Fitting a nanobody to an acyl carrier protein

How does a binder cover a surface that is both oily and acidic? The site on this actinomycete acyl carrier protein runs from a helix into a long loop, with leucines and valines set among aspartates and a glutamate. Hydrocarbon favors burial, while a carboxylate is costly to take out of water unless it finds a polar partner.

The target sequence is: MSTDMGTDVGTDVLKDIVGMLVDVVGEDFLLDLDVGLDTTFNEDLALESIEFVALAEKLQRRYGERVEFAAFIAGMDLDQIMRMTVGDLVRHVESRLRPAGL

The starting nanobody is: QVQLQESGGGLVQAGGSLRLSCAASGNTFNILRMGWYRQAPGKEREFVASINSDGGTNYADSVKGRFTISRDNAKNTVYLQMNSLKPEDTAVYYCAVLLLRILSGLRVKSYWGQGTQVTVSS

This is the structural model for those sequences.
Amino acid sequence: MSTDMGTDVGTDVLKDIVGMLVDVVGEDFLLDLDVGLDTTFNEDLALESIEFVALAEKLQRRYGERVEFAAFIAGMDLDQIMRMTVGDLVRHVESRLRPAGL
Amino acid sequence: QVQLQESGGGLVQAGGSLRLSCAASGNTFNILRMGWYRQAPGKEREFVASINSDGGTNYADSVKGRFTISRDNAKNTVYLQMNSLKPEDTAVYYCAVLLLRILSGLRVKSYWGQGTQVTVSS
């Protein structure tokens, strides 16, 4: 996406993900919150698997089936899931939101 | 950075009302959520209310129906209208914002005011 459009898709996706994390985990999550692209869901955020499933469901409702979350997760082994970062998710969503024609 | 200035605390009788204000200054275009938390003596800080940039609100169960969060976008100010106050509402009330930072990479971080005392006497 060109910056001439005035919107950074990655920035908007990060905002959505953090908002959804607060909704899934609860408002106490905001205590000392500091989330970046290098933040891991497991180690840094201590996100439980059921909470991650809830996050994935919110993202699919927000962005639609073209995000292909089931395929994204199915392509990962346990070690990759345990090390997944917020940035990995942002980049996946960004790649699915790009216009056709690349 | 954002700076937060709380006001409106004080002493009030049970059943009374107070309105807290929190004025945000600085980079207010990147504020995603504003909210109020409180801490009573000897207790942990707890959530009270929040308001998203799109106007969506959330409340702790203990304050639903009595407290109302709102914001004035022109003044970058969030308010907490507290009605039907109880002695159990006595606490220091903290304003919080969830802010997107760009300069250190993309990060979303919470920032806090210094707090304002609310005391509800019986």

Residues are numbered sequentially along each chain, not by an antibody scheme. Every structure and outcome here comes from prediction, and none from measurement.

At the start, the nanobody's CDR3 loop lies against the target from T11 to D38, and CDR1 reaches the target's K15, V22, D23 and E27. CDR2 also meets E27, while framework residues cover the target's L30 and L31. Each trial makes substitutions in the binder and is compared with the template, the best design so far.

Trial 1 makes F29→S/L32→V in CDR1. F29 has no lasting contact with the target, and L32 rests against the target's K15. The pair comes out ahead in the prediction and becomes the template. S29 remains free and V32 keeps K15, while the binder's R33 gains a hydrogen bond to the backbone of target G19 and its L100 reaches T11 and L14. Smaller side chains may let the loops settle closer, though neither substitution can be credited alone.

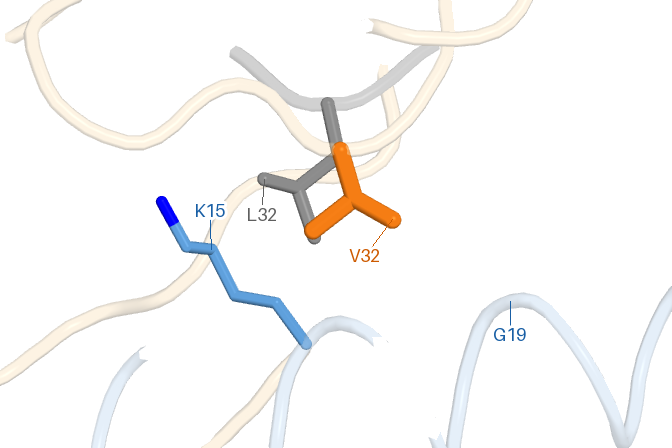
L32→V near the target's K15 and G19, with the old side chain gray, the new one orange and target residues blue. The close-ups each come from a single predicted structure, whose polar contacts are dashed; some don't hold up in repeat predictions, and the text doesn't count them.

Trial 2 tries S50→R/N58→V/G105→S/R107→F. In CDR2, S50 and N58 both hydrogen-bond to the target's E27. In CDR3, G105 grazes the target's L37, and R107 forms salt bridges with D34 and D38. The variant comes out far behind, with no reliable predicted pose. Disturbing polar partners at two acidic patches is a plausible cause, but the four effects cannot be separated.

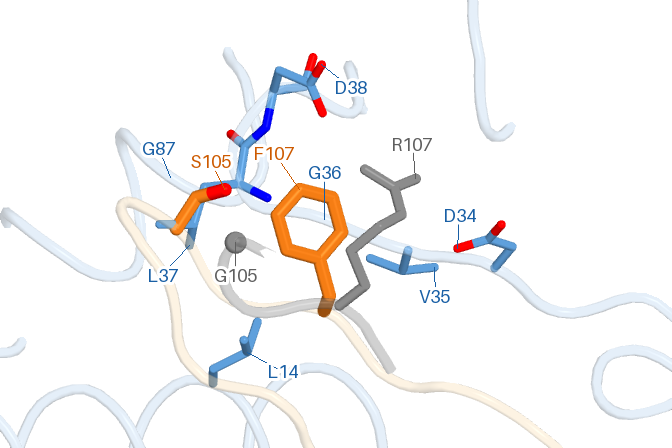
R107→F and G105→S, laid onto the template's pose near target residues D34 to D38.

Trial 3 is V108→A alone. This CDR3 valine sits against the target's L14 and V18, and its backbone hydrogen-bonds to that of V35. The prediction puts alanine behind. A108 keeps V18 and the backbone bond but loses L14. The binder's L98 now touches V18 too, which apparently does not make up for the lost hydrophobic contact.

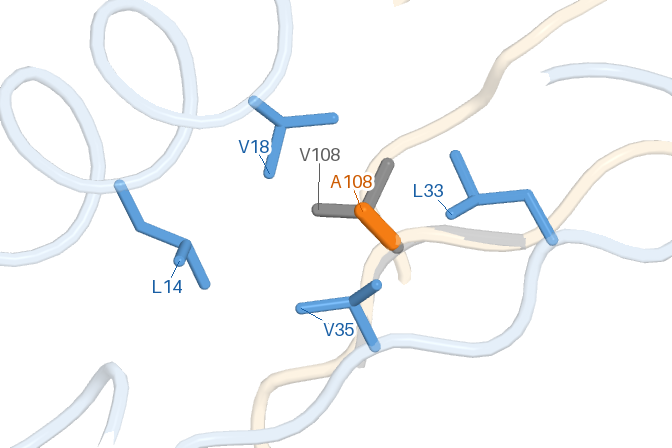
V108→A among the target's L14, V18, L33 and V35.

Trial 4 combines R33→F/K109→R. The binder's R33 forms salt bridges with the target's D23 and E27, lies against V22 and bonds to the G19 backbone, while K109 pairs with D34. This comes out far behind, and the model cannot place the binder with confidence. Position 109 keeps its charge, so suspicion falls on phenylalanine, which cannot pair with either acid.

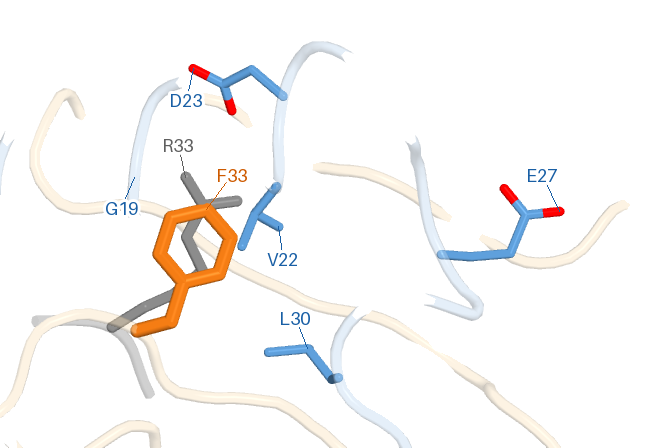
R33→F facing the target's G19, V22, D23 and E27.

Trial 5 changes only that same arginine, the partner of the target's D23 and E27, with R33→I. It lands far behind in the prediction, without a dependable pose. Isoleucine might suit the target's V22, but it offers the neighboring carboxylates neither charge nor hydrogen bonds.

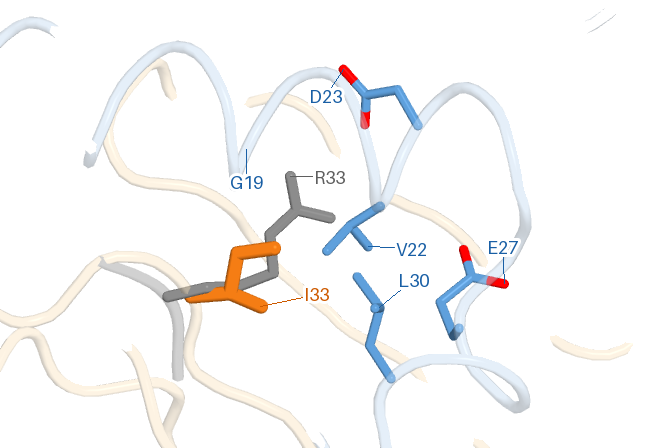
R33→I near the target's V22, D23 and E27.

Trial 6 makes V32→N/S50→N/G105→V/R107→N. The old residues touch the target's K15, E27, L37 and the D34 to D38 stretch, respectively. The set comes out far behind, and no convincing complex is predicted. Asparagine at 107 is short and neutral, so it cannot reproduce the salt bridges, although the other three substitutions may also contribute.

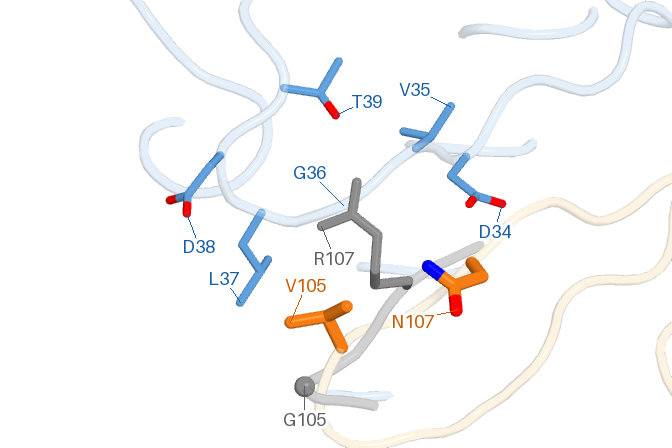
R107→N and G105→V along target residues D34 to T39.

Trial 7 tests G56→D/S104→R/V108→A/K109→R. G56 and S104 make no regular contact, V108 covers the target's L14 and V18, and K109 pairs with D34. The prediction has it about level, and the template stays. D56 and R104 remain unengaged, R109 preserves the salt bridge, and A108 again gives up L14. Something here seems to offset the cost of alanine, but the contacts do not reveal what.

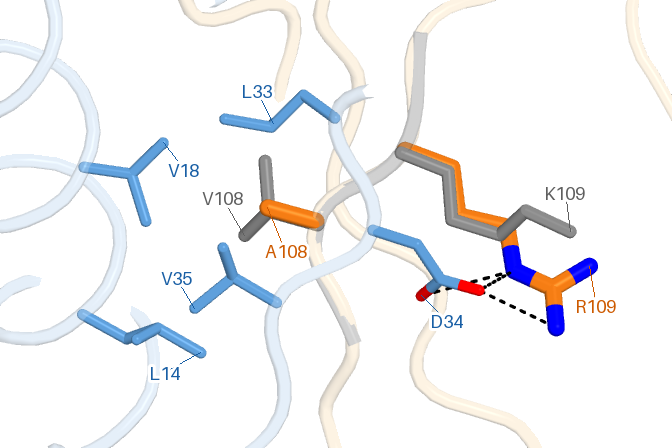
V108→A and K109→R with the target's L14, V18, D34 and V35.

Trial 8 is R107→K. Besides pairing with the target's D34 and D38, this arginine bonds to the D34 backbone and lies over V35 and G36. Lysine comes out far behind in the prediction, with no trustworthy pose. Positive charge alone is therefore not enough here. Arginine's flat guanidinium group reaches farther and donates hydrogen bonds in more directions, which probably matters on this loop.

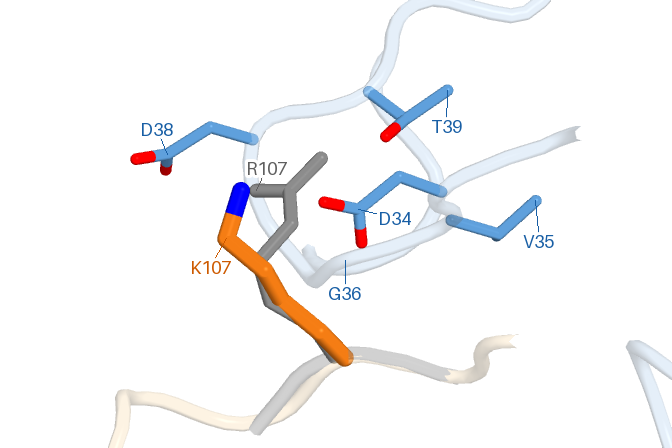
R107→K beside the target's D34, V35, G36 and D38.

Trial 9 makes S110→R in CDR3, where the serine touches the target's L30 and hydrogen-bonds to the backbone at L30 and L33. Arginine comes out ahead in the prediction and joins the template. It keeps the bond to L30 and the backbone-to-backbone bond with L33, and the framework's F47 gains a backbone hydrogen bond to target D28. Several hydrophobic contacts disappear, however, and R110 forms no salt bridge. Extra positive charge near an acidic loop may help, but the contacts alone do not explain the gain.

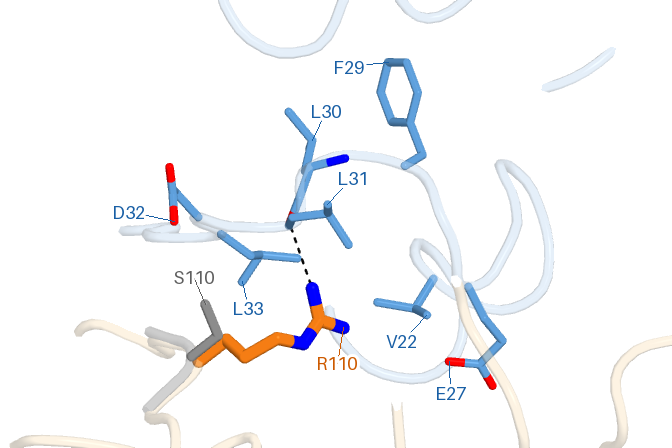
S110→R beside the target loop from E27 to L33.

Trial 10 pairs R33→F/V108→A, replacing the partner of the target's D23 and E27 and the valine over L14 and V18. The result is far behind in the prediction, and the binder's placement is uncertain. Giving up both salt bridges and hydrophobic contact is the likely reason.

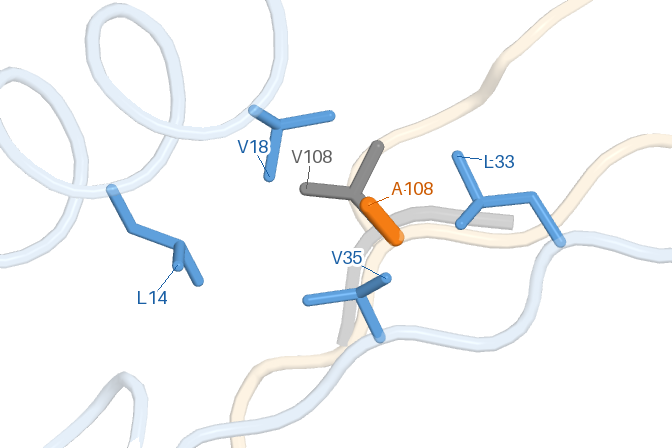
V108→A near the target's L14, V18 and V35.

Trial 11 reworks CDR3 with L100→V/I102→R/V108→A/K109→R. In the template, L100 touches the target's T11 and K15, I102 has no stable contact, V108 covers L14 and V18, and K109 leans on D34. The combination comes out ahead in the prediction, and all four are carried forward. V100 adds L14 just as A108 releases it, R109 forms a salt bridge with D34, and R102 brushes T11. The binder's L98 gains V18 and its N30 settles against T11 and K15, though R107 loses D38. Valine at 100 may be taking over part of the old job of 108, which would show how a substitution that hurts alone can be accommodated by its neighbors.

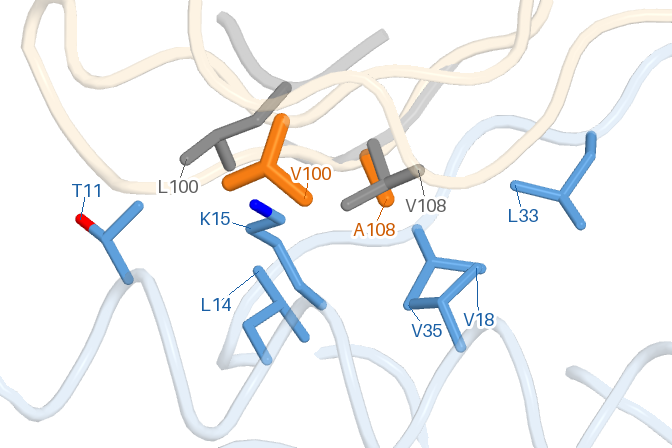
V108→A and L100→V against the target's T11, L14, K15 and V18.

Trial 12 tries I31→E/A108→Y. The binder's I31 only skims the target's K15, and A108 touches V18 while bonding to the V35 backbone. The prediction places this pair far behind. Y108 spreads over L14, K15 and V18, and E31 makes a backbone hydrogen bond to K15, but the binder's N30 and V32 lose their contacts with the helix. The large ring may nudge CDR1 away, or added negative charge may be unwelcome near an acidic target.

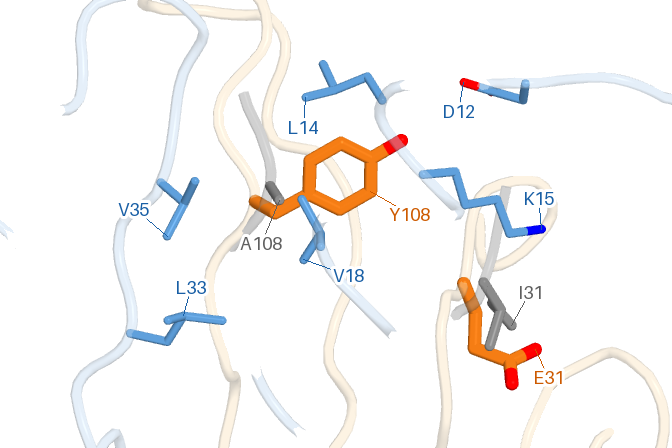
A108→Y and I31→E around the target's D12, L14, K15 and V18.

Trial 13 is R33→Y, at the arginine that contacts the target's G19, V22, D23 and E27. Tyrosine comes out far behind in the prediction. It keeps V22 and hydrogen-bonds to D23, but loses G19 and E27. One neutral hydrogen bond seems a poor exchange for two salt bridges.

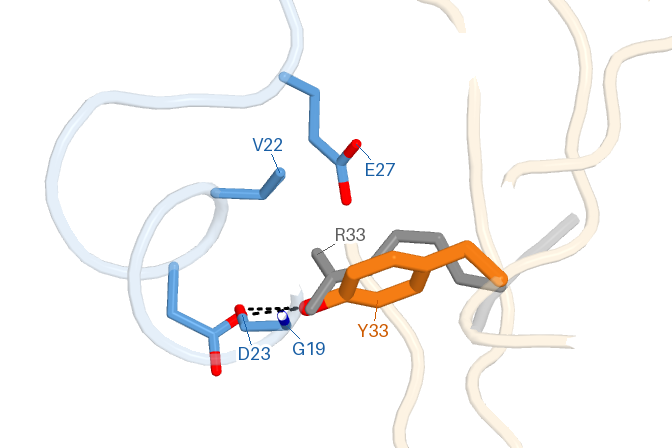
R33→Y with the target's G19, V22, D23 and E27.

Trial 14 exchanges the same arginine and its four target contacts for a small polar residue, R33→S. In the prediction it comes out behind, though by less than tyrosine. S33 holds no contact at all. A small side chain may leave the acids access to water, making the missing charge less costly.

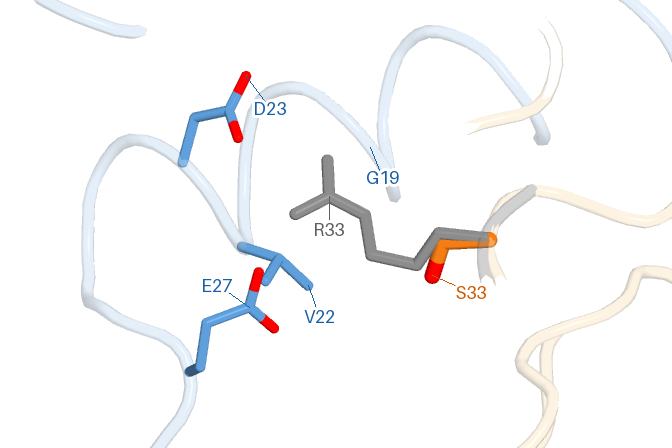
R33→S opposite the target's V22, D23 and E27.

Trial 15 tests R33→F on its own, again replacing the link to the target's D23 and E27. It comes out far behind in the prediction. The ring rests on G19 and V22, and the binder's R110 picks up a salt bridge with E27. That bridge apparently cannot stand in for the original pair.

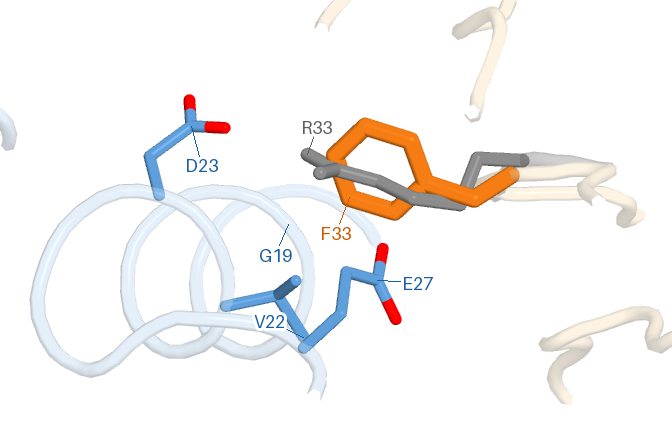
R33→F by the target's G19, V22, D23 and E27.

Trial 16 makes R33→F/S53→G, changing that acid-pairing arginine along with a CDR2 serine that has no persistent target contact. The prediction leaves it behind, but less so than phenylalanine alone. F33 again touches the target's G19 and V22, and G53 touches nothing. Glycine may give the binder room to accommodate the ring, though the contacts do not explain the softer loss.

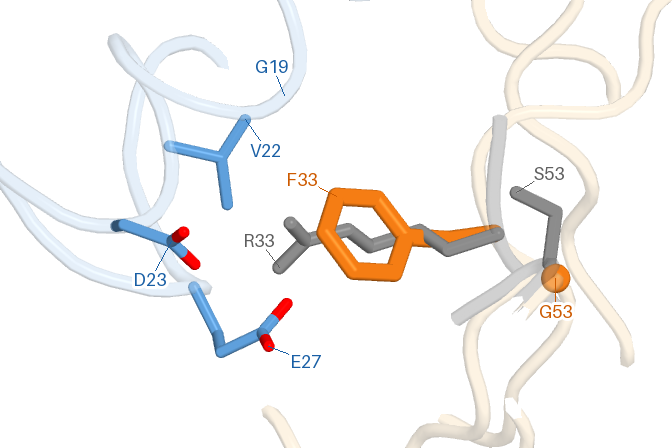
R33→F/S53→G, with the target's G19, V22, D23 and E27 drawn.

Trial 17 is R102→G, at a CDR3 residue that makes only glancing contact with the target's T11. Glycine comes out far behind in the prediction. It makes no contact, and the binder's N30 loses K15. Such small changes hardly account for the drop. Glycine may loosen the loop, or the lost charge may matter at a distance.

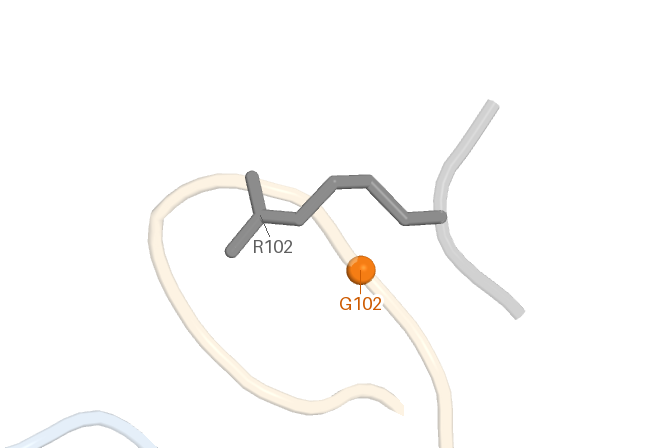
R102→G, with the template laid onto the new pose and no target residue close enough to draw.

Trial 18 makes L98→R, where the CDR3 leucine nestles against the target's V18 and L33. The variant comes out far behind, with no credible predicted pose. The likely cause is a charge forced into a hydrophobic spot, which is costly even on an acidic target.

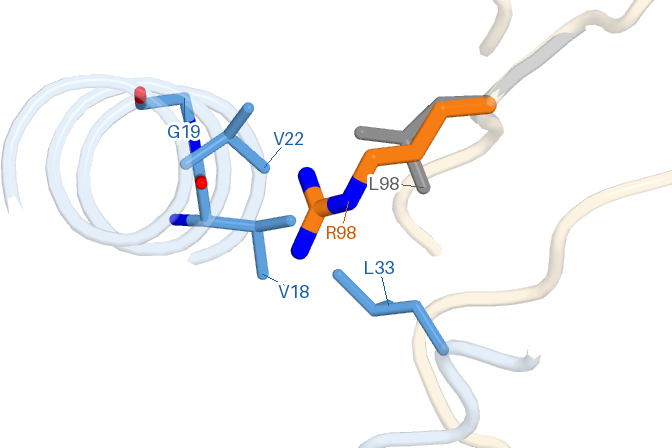
L98→R, laid onto the template's pose near the target's V18, G19, V22 and L33.

The best design overall is the one from trial 11, carrying F29→S/L32→V/L100→V/I102→R/V108→A/K109→R/S110→R. It comes out far ahead of the start in the prediction, and its interface is modelled with confidence.

Its sequence is: QVQLQESGGGLVQAGGSLRLSCAASGNTSNIVRMGWYRQAPGKEREFVASINSDGGTNYADSVKGRFTISRDNAKNTVYLQMNSLKPEDTAVYYCAVLLVRRLSGLRARRYWGQGTQVTVSS

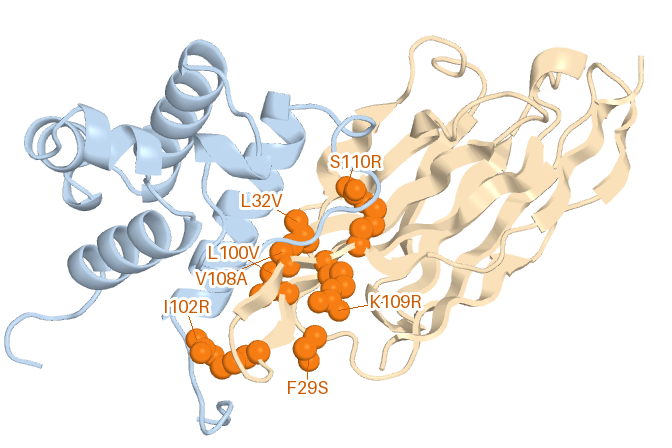
The whole final complex, with the target pale blue, the binder pale orange and side chains that differ from the start as orange spheres.

For this target, the predictions favor arginine at the acidic patches. The binder's R33 spans the target's D23 and E27, and every replacement tried falls behind. R107 meets D34, where even lysine fares badly, and R109 pairs with the same acid. Arginine is also preferred to serine at 110 and to glycine at 102, for less obvious reasons.

Between the acids, the predictions favor modest aliphatic side chains: L98 on the target's V18 and L33, V100 on T11, L14 and K15, and A108 on V18, with the binder's L106 also covering L14. Backbone bonds from binder positions 108 and 110 to the target's V35 and L33 align CDR3. The binder's Y37, F47, S50 and W112 complete the interface around the target's E27 and L31, though none is varied alone.

The predictions argue against neutral residues at binder positions 33 and 107, a charge at 98, glycine at 102, and trimming 108 without supporting changes nearby. A bulky ring at 108 and an acid at 31 are disfavored together, with the share of each unknown.